An antibody Fv against a mycobacterial DUF732 protein

The starting design is an antibody Fv that sits on a mostly helical surface of a DUF732 domain-containing protein from Mycobacteriaceae. All structures and binding effects here come from computational prediction, not laboratory testing.

Target: MAVSLGVLTGAQPAWADMTQEDYKFLTTLESIGWTIHDPAVLISQGHMVCNEGLAHGVSWLEMRSTLMGYGYSRDDASLLIHNAVLAYCPTYSHVSDEIYEDLMGGGR

Starting design: VH: EVQLQQSGAELVRPGALVKLSCKASGFDITKYTMHWVKQRPEQGLELIGWIFLKKGRIIYDPKFQDKASITADTSSNTAYLQLSSLTSEDTAVYYCARSYSSGPGYWGQGTTLTVSS VL: DIKMTQSPSSMSASLGESVTITCKASRDAGFWISWYQQKPWKSPKTLIYYIPNLADGVPSRFSGSGSGQDYSLTISSLESDDTATYYCLQAYKPPMTFGSGTKLELK

Modelled complex:
């Protein structure tokens, strides 16, 4: 008897396509208390920070505004960018340090 | 390659003032936080404070507020720690460190300060 | 100030064993925790930053975990080079504060 289990056999877990950088990005976010419902979307947004944003001279503040438009809180958008840099584009590590200062700021 | 080269050992008298230096290479000190850390021989690490030049922020641990002055010279890519009114309690190794992500990340070799009567 | 209570103060373990060093924060320190290794007469070396991230060149046998007030550093499969003193640091609220250190010796 044919059984319609194609949904179960047709789905690849998102982890099957993940790089080591993707694992670092997701595990760090989980470690800081994020519940990750859709890893593929989050990975895509992390890559966008580096490849569509910072590599093209877009400021992290502008990217934060864009992510907030997607529904992230200010702090969650900041943490997403912070972790994307550490995982995907560490040559921009000064951006992660600047974000840390902003998150901890009591700046003037 | 990130490197922090600290000034040489100092032997000074109580009541004196000393200025320790930390020359950075491989990065621009205006883009990162520079930390200063004290370590006495039988005690652990104590953070003195840090400077973040991009925002003009200098933060001190309250224990060091009246003891330490953190400055930097962007033209020489060098951070400084000045210690005043020296006592035997100031005998320690002093480290500078550049931030990485949050706290101290890349460490200098340390400067030994001995305050001797 | 957030106080970091580090334990144990010293310990011995054999090659190949797994050890866990803990830090307890007096208040929630979130995830802004770093771990450092220091050998005698040397400057500290960063192992872990912004848990659970390994610093460049640090072997994966080192791992950091925890949240809230309870944090740990685990060293799996101990090697002779791991003889050192280990410190935690909270970087959540000024002033940043270190734990008191854990001296690890091989048996």
């Amino acid at each position: 008897m044919a059984v319609s289990l194609g949904v179960l056999t047709g789905a690849q877990p998102a982890w099957a396509d993940m790089t080591q950088e993707d694992y670092k990005f997701l595990t760090t976010l989980e470690s800081i208390g994020w519940t990750i419902h859709d890893p593929a979307v989050l990975i895509s947004q992390g890559h966008m920070v580096c490849n569509e944003g910072l590599a093209h001279g877009v400021s992290w503040l502008e990217m934060r505004s864009t992510l907030m438009g997607y529904g992230y809180s200010r702090d969650d958008a900041s943490l997403l960018i912070h972790n994307a840099v550490l995982a995907y584009c560490p040559t921009y590590s000064h951006v992660s340090d600047e974000i840390y200062e902003d998150l901890m700021g009591g700046g003037r | 390659e990130v490197q922090l080269q600290q000034s040489g050992a100092e032997l000074v008298r109580p009541g004196a003032l000393v200025k320790l230096s930390c020359k950075a290479s491989g990065f621009d000190i205006t883009k990162y936080t520079m930390h200063w850390v004290k370590q006495r021989p039988e005690q652990g690490l104590e953070l003195i404070g840090w400077i973040f030049l991009k925002k003009g922020r200098i933060i001190y641990d309250p224990k060091f507020q009246d003891k330490a002055s953190i400055t930097a010279d962007t033209s020489s890519n060098t951070a400084y720690l000045q210690l005043s009114s020296l006592t035997s309690e100031d005998t320690a190794v002093y480290y500078c460190a550049r931030s990485y992500s949050s706290g101290p990340g890349y460490w200098g070799q340390g400067t030994t300060l001995t305050v001797s009567s | 100030d957030i106080k970091m209570t580090q334990s144990p103060s010293s310990m011995s373990a054999s090659l190949g064993e797994s050890v866990t060093i803990t830090c307890k924060a007096s208040r929630d320190a979130g995830f802004w925790i770093s771990w450092y290794q220091q050998k005698p007469w040397k400057s500290p070396k960063t192992l872990i930053y912004y848990i659970p991230n390994l610093a460049d060149g640090v072997p994966s046998r080192f791992s950091g975990s925890g949240s809230g007030q309870d944090y740990s550093l685990t060293i799996s499969s101990l090697e002779s080079d791991d003889t050192a003193t280990y410190y935690c640091l909270q970087a959540y609220k000024p002033p940043m504060t270190f734990g008191s250190g854990t001296k690890l010796e091989l048996k």

Numbering runs sequentially along each chain, not by an antibody convention. The heavy chain meets the target from Ser93 to Glu101, with CDR-H2 facing the acidic Glu98 and Glu101 and CDR-H3 bonding to His82 and Asp97. Light-chain aromatics cover target Ile32, Leu79, His82, Leu86 and Tyr100. Each candidate is built on the working design, the best so far, and compared with it.

1. Heavy-chain S102R with light-chain Y50I and A91V gives, by the model's reckoning, a far weaker binder. Heavy-chain Ser102 and light-chain Ala91 originally touch target Tyr100, while light-chain Tyr50 spans Thr28 to Leu86 and hydrogen-bonds to Asn83. The candidate has no reliable pose. Crowding and the lost ring are both plausible causes, but cannot be separated.

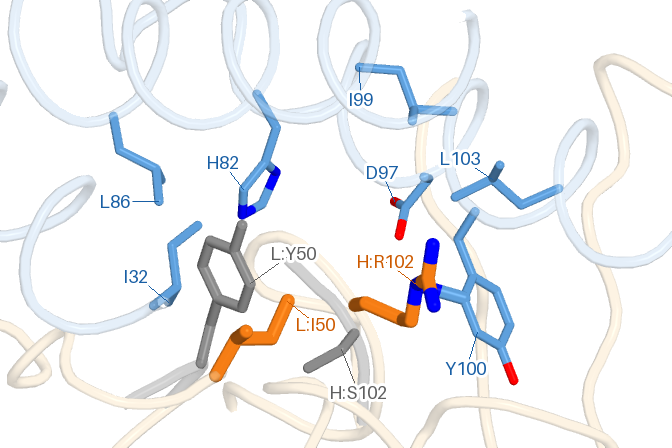
Light-chain Y50I and heavy-chain S102R near target Ile32, His82, Leu86 and Tyr100, with old side chains gray, new ones orange and target residues blue. Here and below, any dashes link polar atoms that lie close in one sampled model; the description keeps to bonds found in a majority of the models.

2. Heavy-chain S99N and S102G with light-chain Y50N probably lower affinity sharply, per the model. The mutations replace the hydroxyl bonded to target Asp97, the side chain against target Tyr100 and the broad tyrosine ring. No dependable placement emerges, so we cannot tell which matters most.

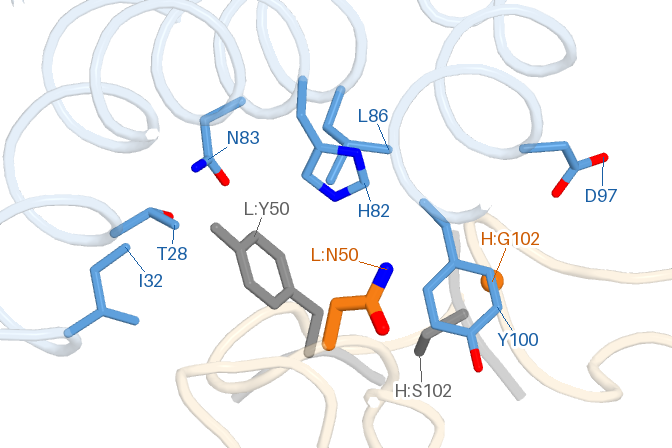
Light-chain Y50N and heavy-chain S102G near target Thr28, His82, Asn83 and Tyr100.

3. Heavy-chain F52D and Y100I with light-chain M96V greatly decrease predicted affinity. Heavy-chain Phe52 lies against target Glu98 and Glu101, heavy-chain Tyr100 grazes Leu86 and Asp97, and light-chain Met96 meets the target's own Tyr100. The new pose is uncertain. An aspartate facing glutamates may be repelled, though it is not tested alone.

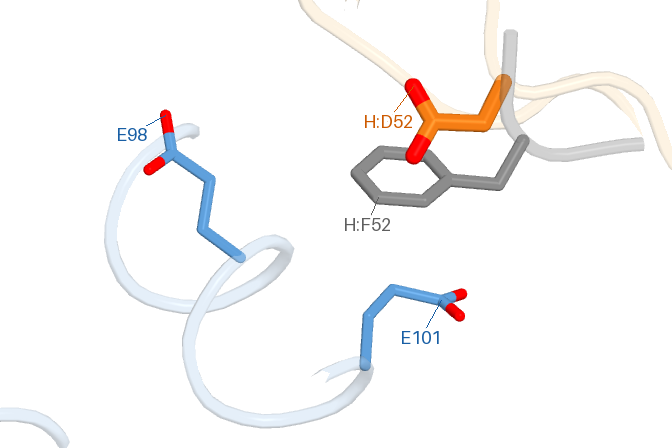
Heavy-chain F52D beside target Glu98 and Glu101.

4. If heavy-chain S99H were made, binding would probably be severely compromised. Ser99 hydrogen-bonds to target Asp97, and with histidine the model cannot place the antibody with confidence. Histidine can also donate a hydrogen bond, so the likely problem is its size or geometry at the base of CDR-H3.

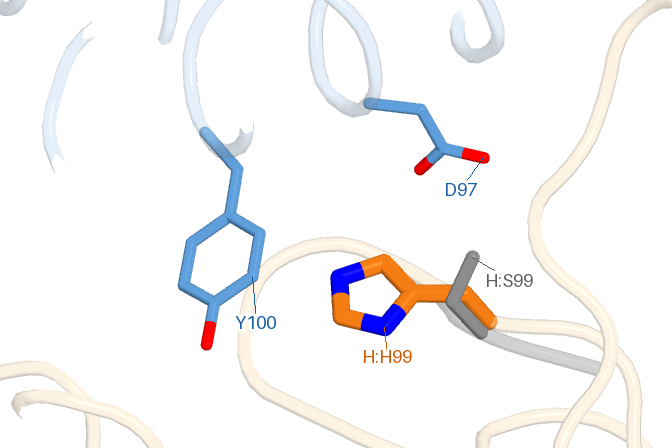
Heavy-chain S99H near target Asp97 and Tyr100.

5. By the model's reckoning, the light-chain Y49D variant binds about as well as the working design. This framework tyrosine rests on target Leu86, whereas aspartate makes no lasting contact. Heavy-chain Ser101 loses its bond to Asp97, but heavy-chain Thr33 bonds there instead, and light-chain Tyr50 gains a bond to His82. The shifts may offset one another, and the mutation is not kept.

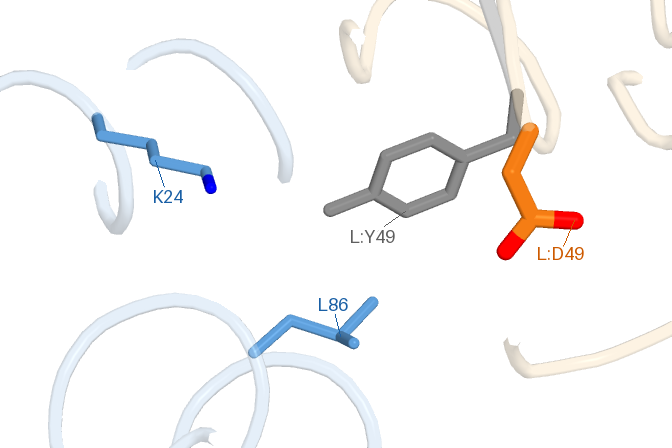
Light-chain Y49D near target Lys24 and Leu86.

6. Heavy-chain R57K with light-chain I33L and Y92H probably boosts affinity, per the model. The arginine's salt bridge to target Glu101 and the tyrosine's packing on Met104 both fade to glancing contacts, and light-chain position 33 stays off the target. Elsewhere, light-chain Tyr50 gains a hydrogen bond to His82 and light-chain Ala91 settles against target Tyr100, while some other packing is lost. The contacts do not clearly explain the gain or single out a mutation. All three enter the working design.

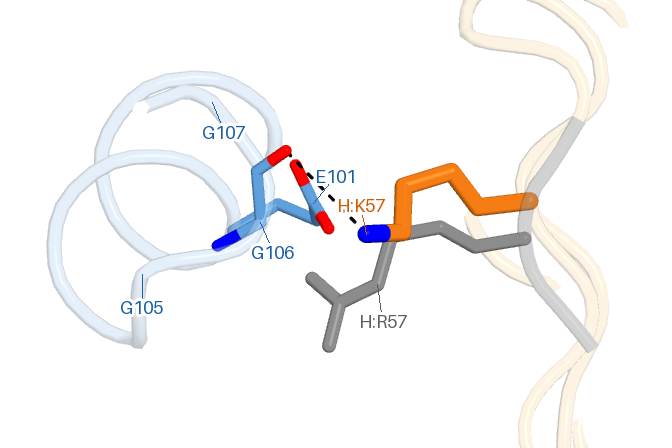
Heavy-chain R57K near target Glu101 and Gly105.

7. Heavy-chain Y32T, S99Y and S101Y together decrease predicted affinity drastically. In the working design, Tyr32 leans on target His94, Ser99 bonds to Asp97, and Ser101 touches Leu86 while its backbone bonds to His82 and Asp97. No convincing pose remains. Two new rings may overfill the space around CDR-H3, consistent with candidate 4, though the ring removed from CDR-H1 could matter too.

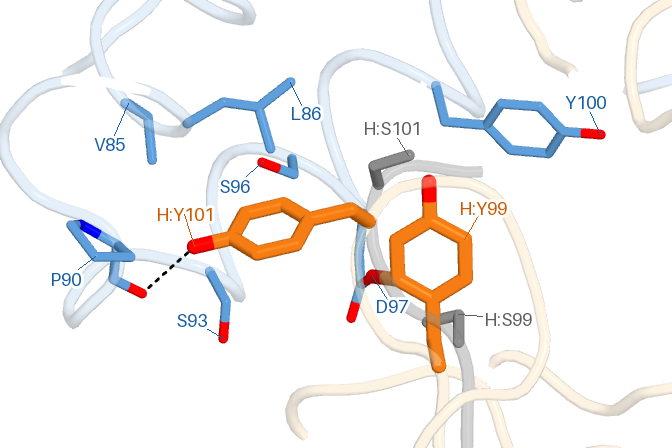
Heavy-chain S101Y and S99Y near target Leu86, Ser93, Asp97 and Tyr100.

8. If heavy-chain Y100I and S101G and light-chain Y49F were made, binding would probably be compromised. Heavy-chain Tyr100 now packs against target Leu86 and Ser93, but isoleucine only brushes Asp97. Glycine preserves the backbone bonds to His82 and Asp97 while giving up Leu86. Phenylalanine touches Leu86 but lacks the hydroxyl that light-chain Tyr49 now offers Lys24. Each mutation loses something, so the cause is unresolved here.

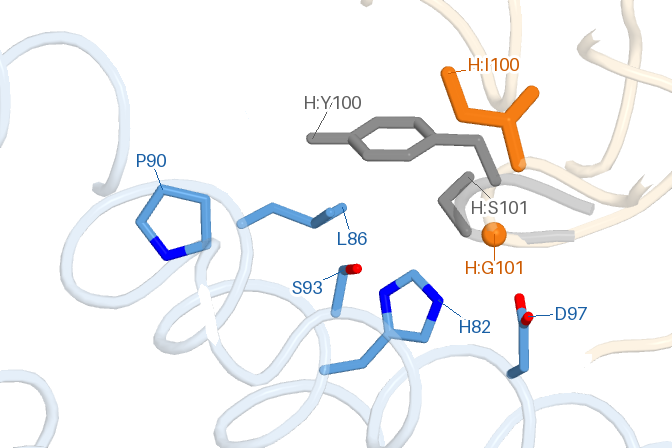
Heavy-chain S101G and Y100I near target His82, Leu86, Ser93 and Asp97.

9. By the model's reckoning, the heavy-chain K31L variant is about as good a binder as the working design. Leucine lies against target His94 just as lysine does, suggesting that this contact needs a hydrocarbon surface more than a charge. New links from heavy-chain Lys55 to Glu98 and heavy-chain Ser101 to His82 bring no clear benefit, and Lys31 stays.

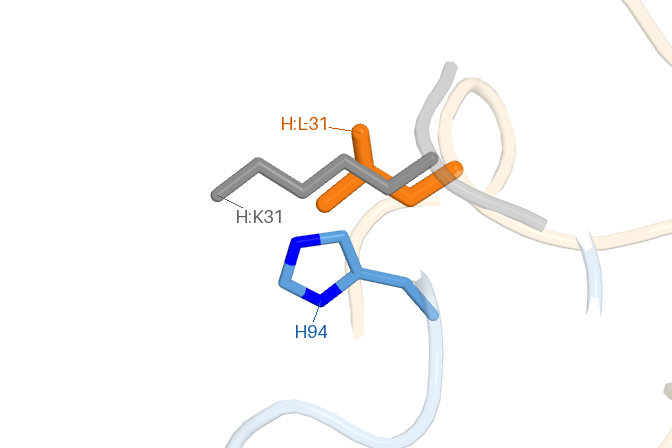
Heavy-chain K31L beside target His94.

10. Per the model, heavy-chain S101G alone probably boosts affinity. The backbone bonds to target His82 and Asp97 survive, and light-chain Tyr49 takes up contact with Leu86 as the serine leaves it. Heavy-chain Tyr32 regains Asp97, although light-chain packing on Met104 and Ile32 slips. Glycine may let the loop sit more comfortably where the backbone does the bonding. It joins the working design, and candidate 8's setback now points to its other mutations or their combination.

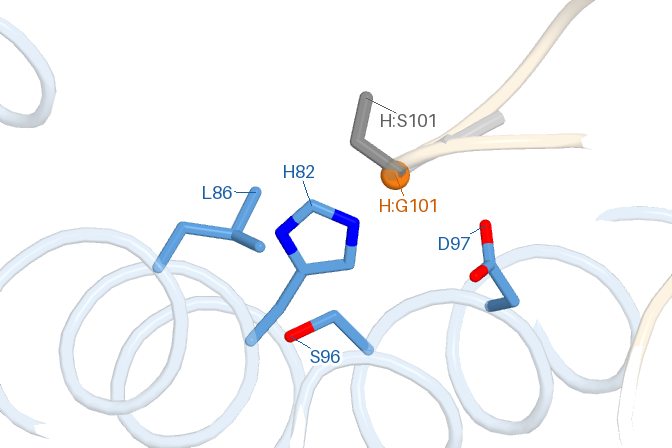
Heavy-chain S101G near target His82, Leu86 and Asp97.

11. The light-chain Y50E mutation greatly decreases predicted affinity. Tyrosine packs against target Thr28 and His82 and hydrogen-bonds to His82 and Asn83, while glutamate holds only His82. Heavy-chain bonds from Gly101 to His82 and from Thr33 to Glu101, present in the working design, also disappear. The ring seems to bridge neighbouring helices in a way glutamate cannot, which also fits candidates 1 and 2.

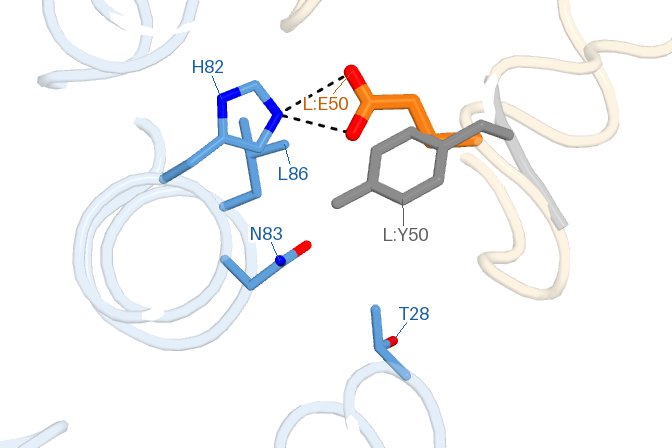
Light-chain Y50E near target Thr28, His82, Asn83 and Leu86.

12. If heavy-chain S102T were made, binding would probably be compromised. Threonine still touches target Tyr100, but heavy-chain Tyr32 loses Ser93 and Asp97, and heavy-chain Thr33 loses Glu101. The extra methyl group may nudge the heavy chain out of position, a cost that new packing of light-chain Asn53 on Lys24 apparently does not repay.

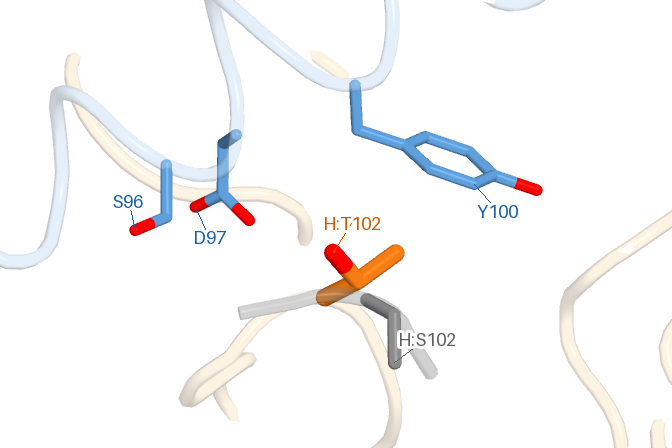
Heavy-chain S102T near target Ser96, Asp97 and Tyr100.

13. By the model's reckoning, the heavy-chain S102N variant is a much weaker binder. Asparagine also keeps contact with target Tyr100, and the same CDR-H1 interactions vanish despite fresh contacts with Asp97 and Leu103. Together with threonine, this suggests little room for anything larger than serine.

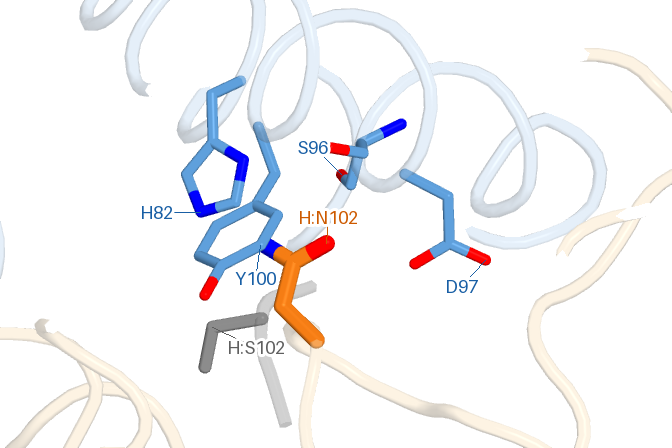
Heavy-chain S102N near target His82, Asp97 and Tyr100.

14. Heavy-chain F52T and S99T with light-chain A91Y probably lower affinity steeply, per the model. They replace the ring over target Glu98 and Glu101, the serine bonded to Asp97, and the alanine that both packs and backbone-bonds to target Tyr100. No trustworthy pose results. A tyrosine there might collide with the target's ring, but any of the mutations could be responsible.

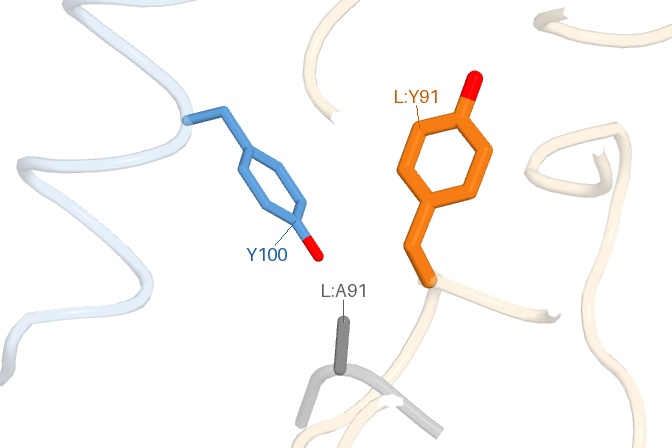
Light-chain A91Y beside target Tyr100.

15. The light-chain N53T mutation decreases predicted affinity. Asparagine hydrogen-bonds to target Thr28, whereas threonine only skims Thr28 and Lys24, presumably because its polar group has less reach. The bonds from light-chain Tyr49 to Lys24 and heavy-chain Thr33 to Glu101 go too, and gains at Asp97 and Met104 do not appear to compensate.

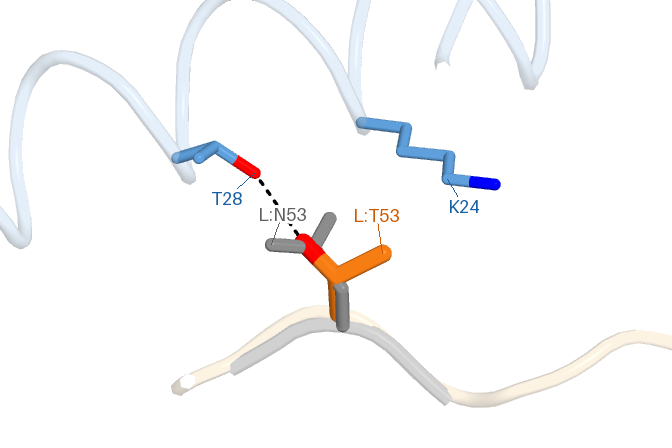
Light-chain N53T near target Lys24 and Thr28.

16. If heavy-chain T33N and light-chain Y49W and I51V were made, binding would probably be compromised. Asparagine retains the bond to target Glu101 and adds packing, and valine turns a faint contact with Ser31 into a backbone hydrogen bond. Tryptophan keeps Leu86 but drops the bond to Lys24, while heavy-chain Tyr32 loses Ser93 and Asp97. These losses may outweigh the gains, though no mutation is isolated.

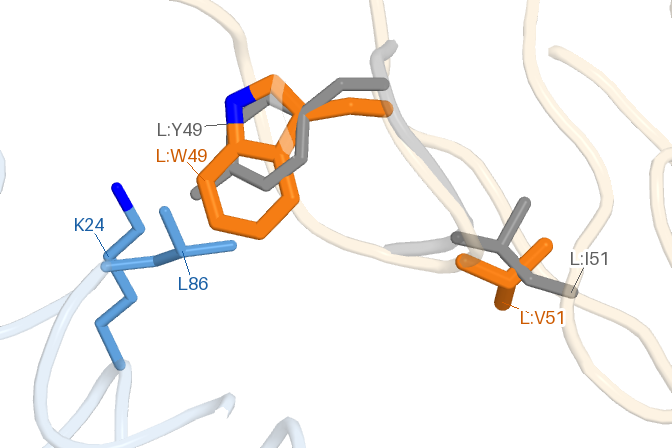
Light-chain Y49W and I51V near target Lys24 and Leu86.

The best design overall is candidate 10, carrying heavy-chain R57K and S101G and light-chain I33L and Y92H. Its interface is modelled with confidence, and it is predicted to bind far better than the start.

Final design: VH: EVQLQQSGAELVRPGALVKLSCKASGFDITKYTMHWVKQRPEQGLELIGWIFLKKGKIIYDPKFQDKASITADTSSNTAYLQLSSLTSEDTAVYYCARSYGSGPGYWGQGTTLTVSS VL: DIKMTQSPSSMSASLGESVTITCKASRDAGFWLSWYQQKPWKSPKTLIYYIPNLADGVPSRFSGSGSGQDYSLTISSLESDDTATYYCLQAHKPPMTFGSGTKLELK

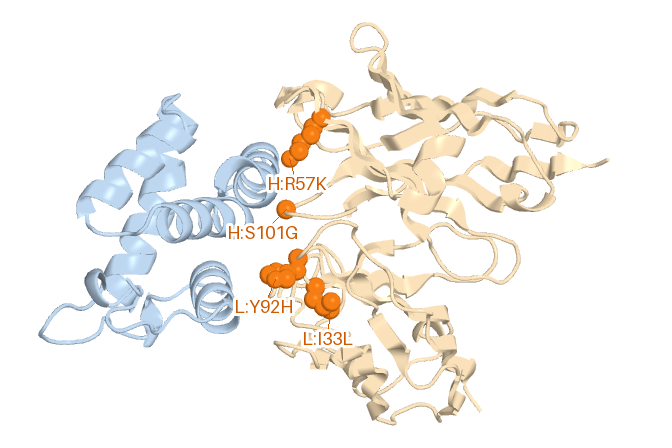
The final complex, with the target pale blue, the binder pale orange and side chains that differ from the start as orange spheres.

Against this target, the predictions favor a compact CDR-H3 flanked by aromatics. In the heavy chain, that means serine at 99 to bond with target Asp97, glycine at 101 with its backbone bonded to His82 and Asp97, and serine at 102 against target Tyr100. In the light chain, they favor tyrosine at 50 across Thr28, His82 and Asn83, and asparagine at 53 to reach Thr28.

The modelled interface also rests on heavy-chain Tyr32, Thr33, Phe52 and Tyr100 and on light-chain Ala91 and Met96, changed only in combinations, and on heavy-chain Lys54 and light-chain Phe31 and Trp32, never varied. Heavy-chain position 31 tolerates leucine, and light-chain position 49 tolerates aspartate in the starting design. The predictions argue against enlarging heavy-chain 99 or 102, removing the ring at light-chain 50, or shortening the polar reach at light-chain 53. They also repeatedly disfavor mutations that keep their local contact while loosening the hold of heavy-chain Tyr32 on target Ser93 and Asp97.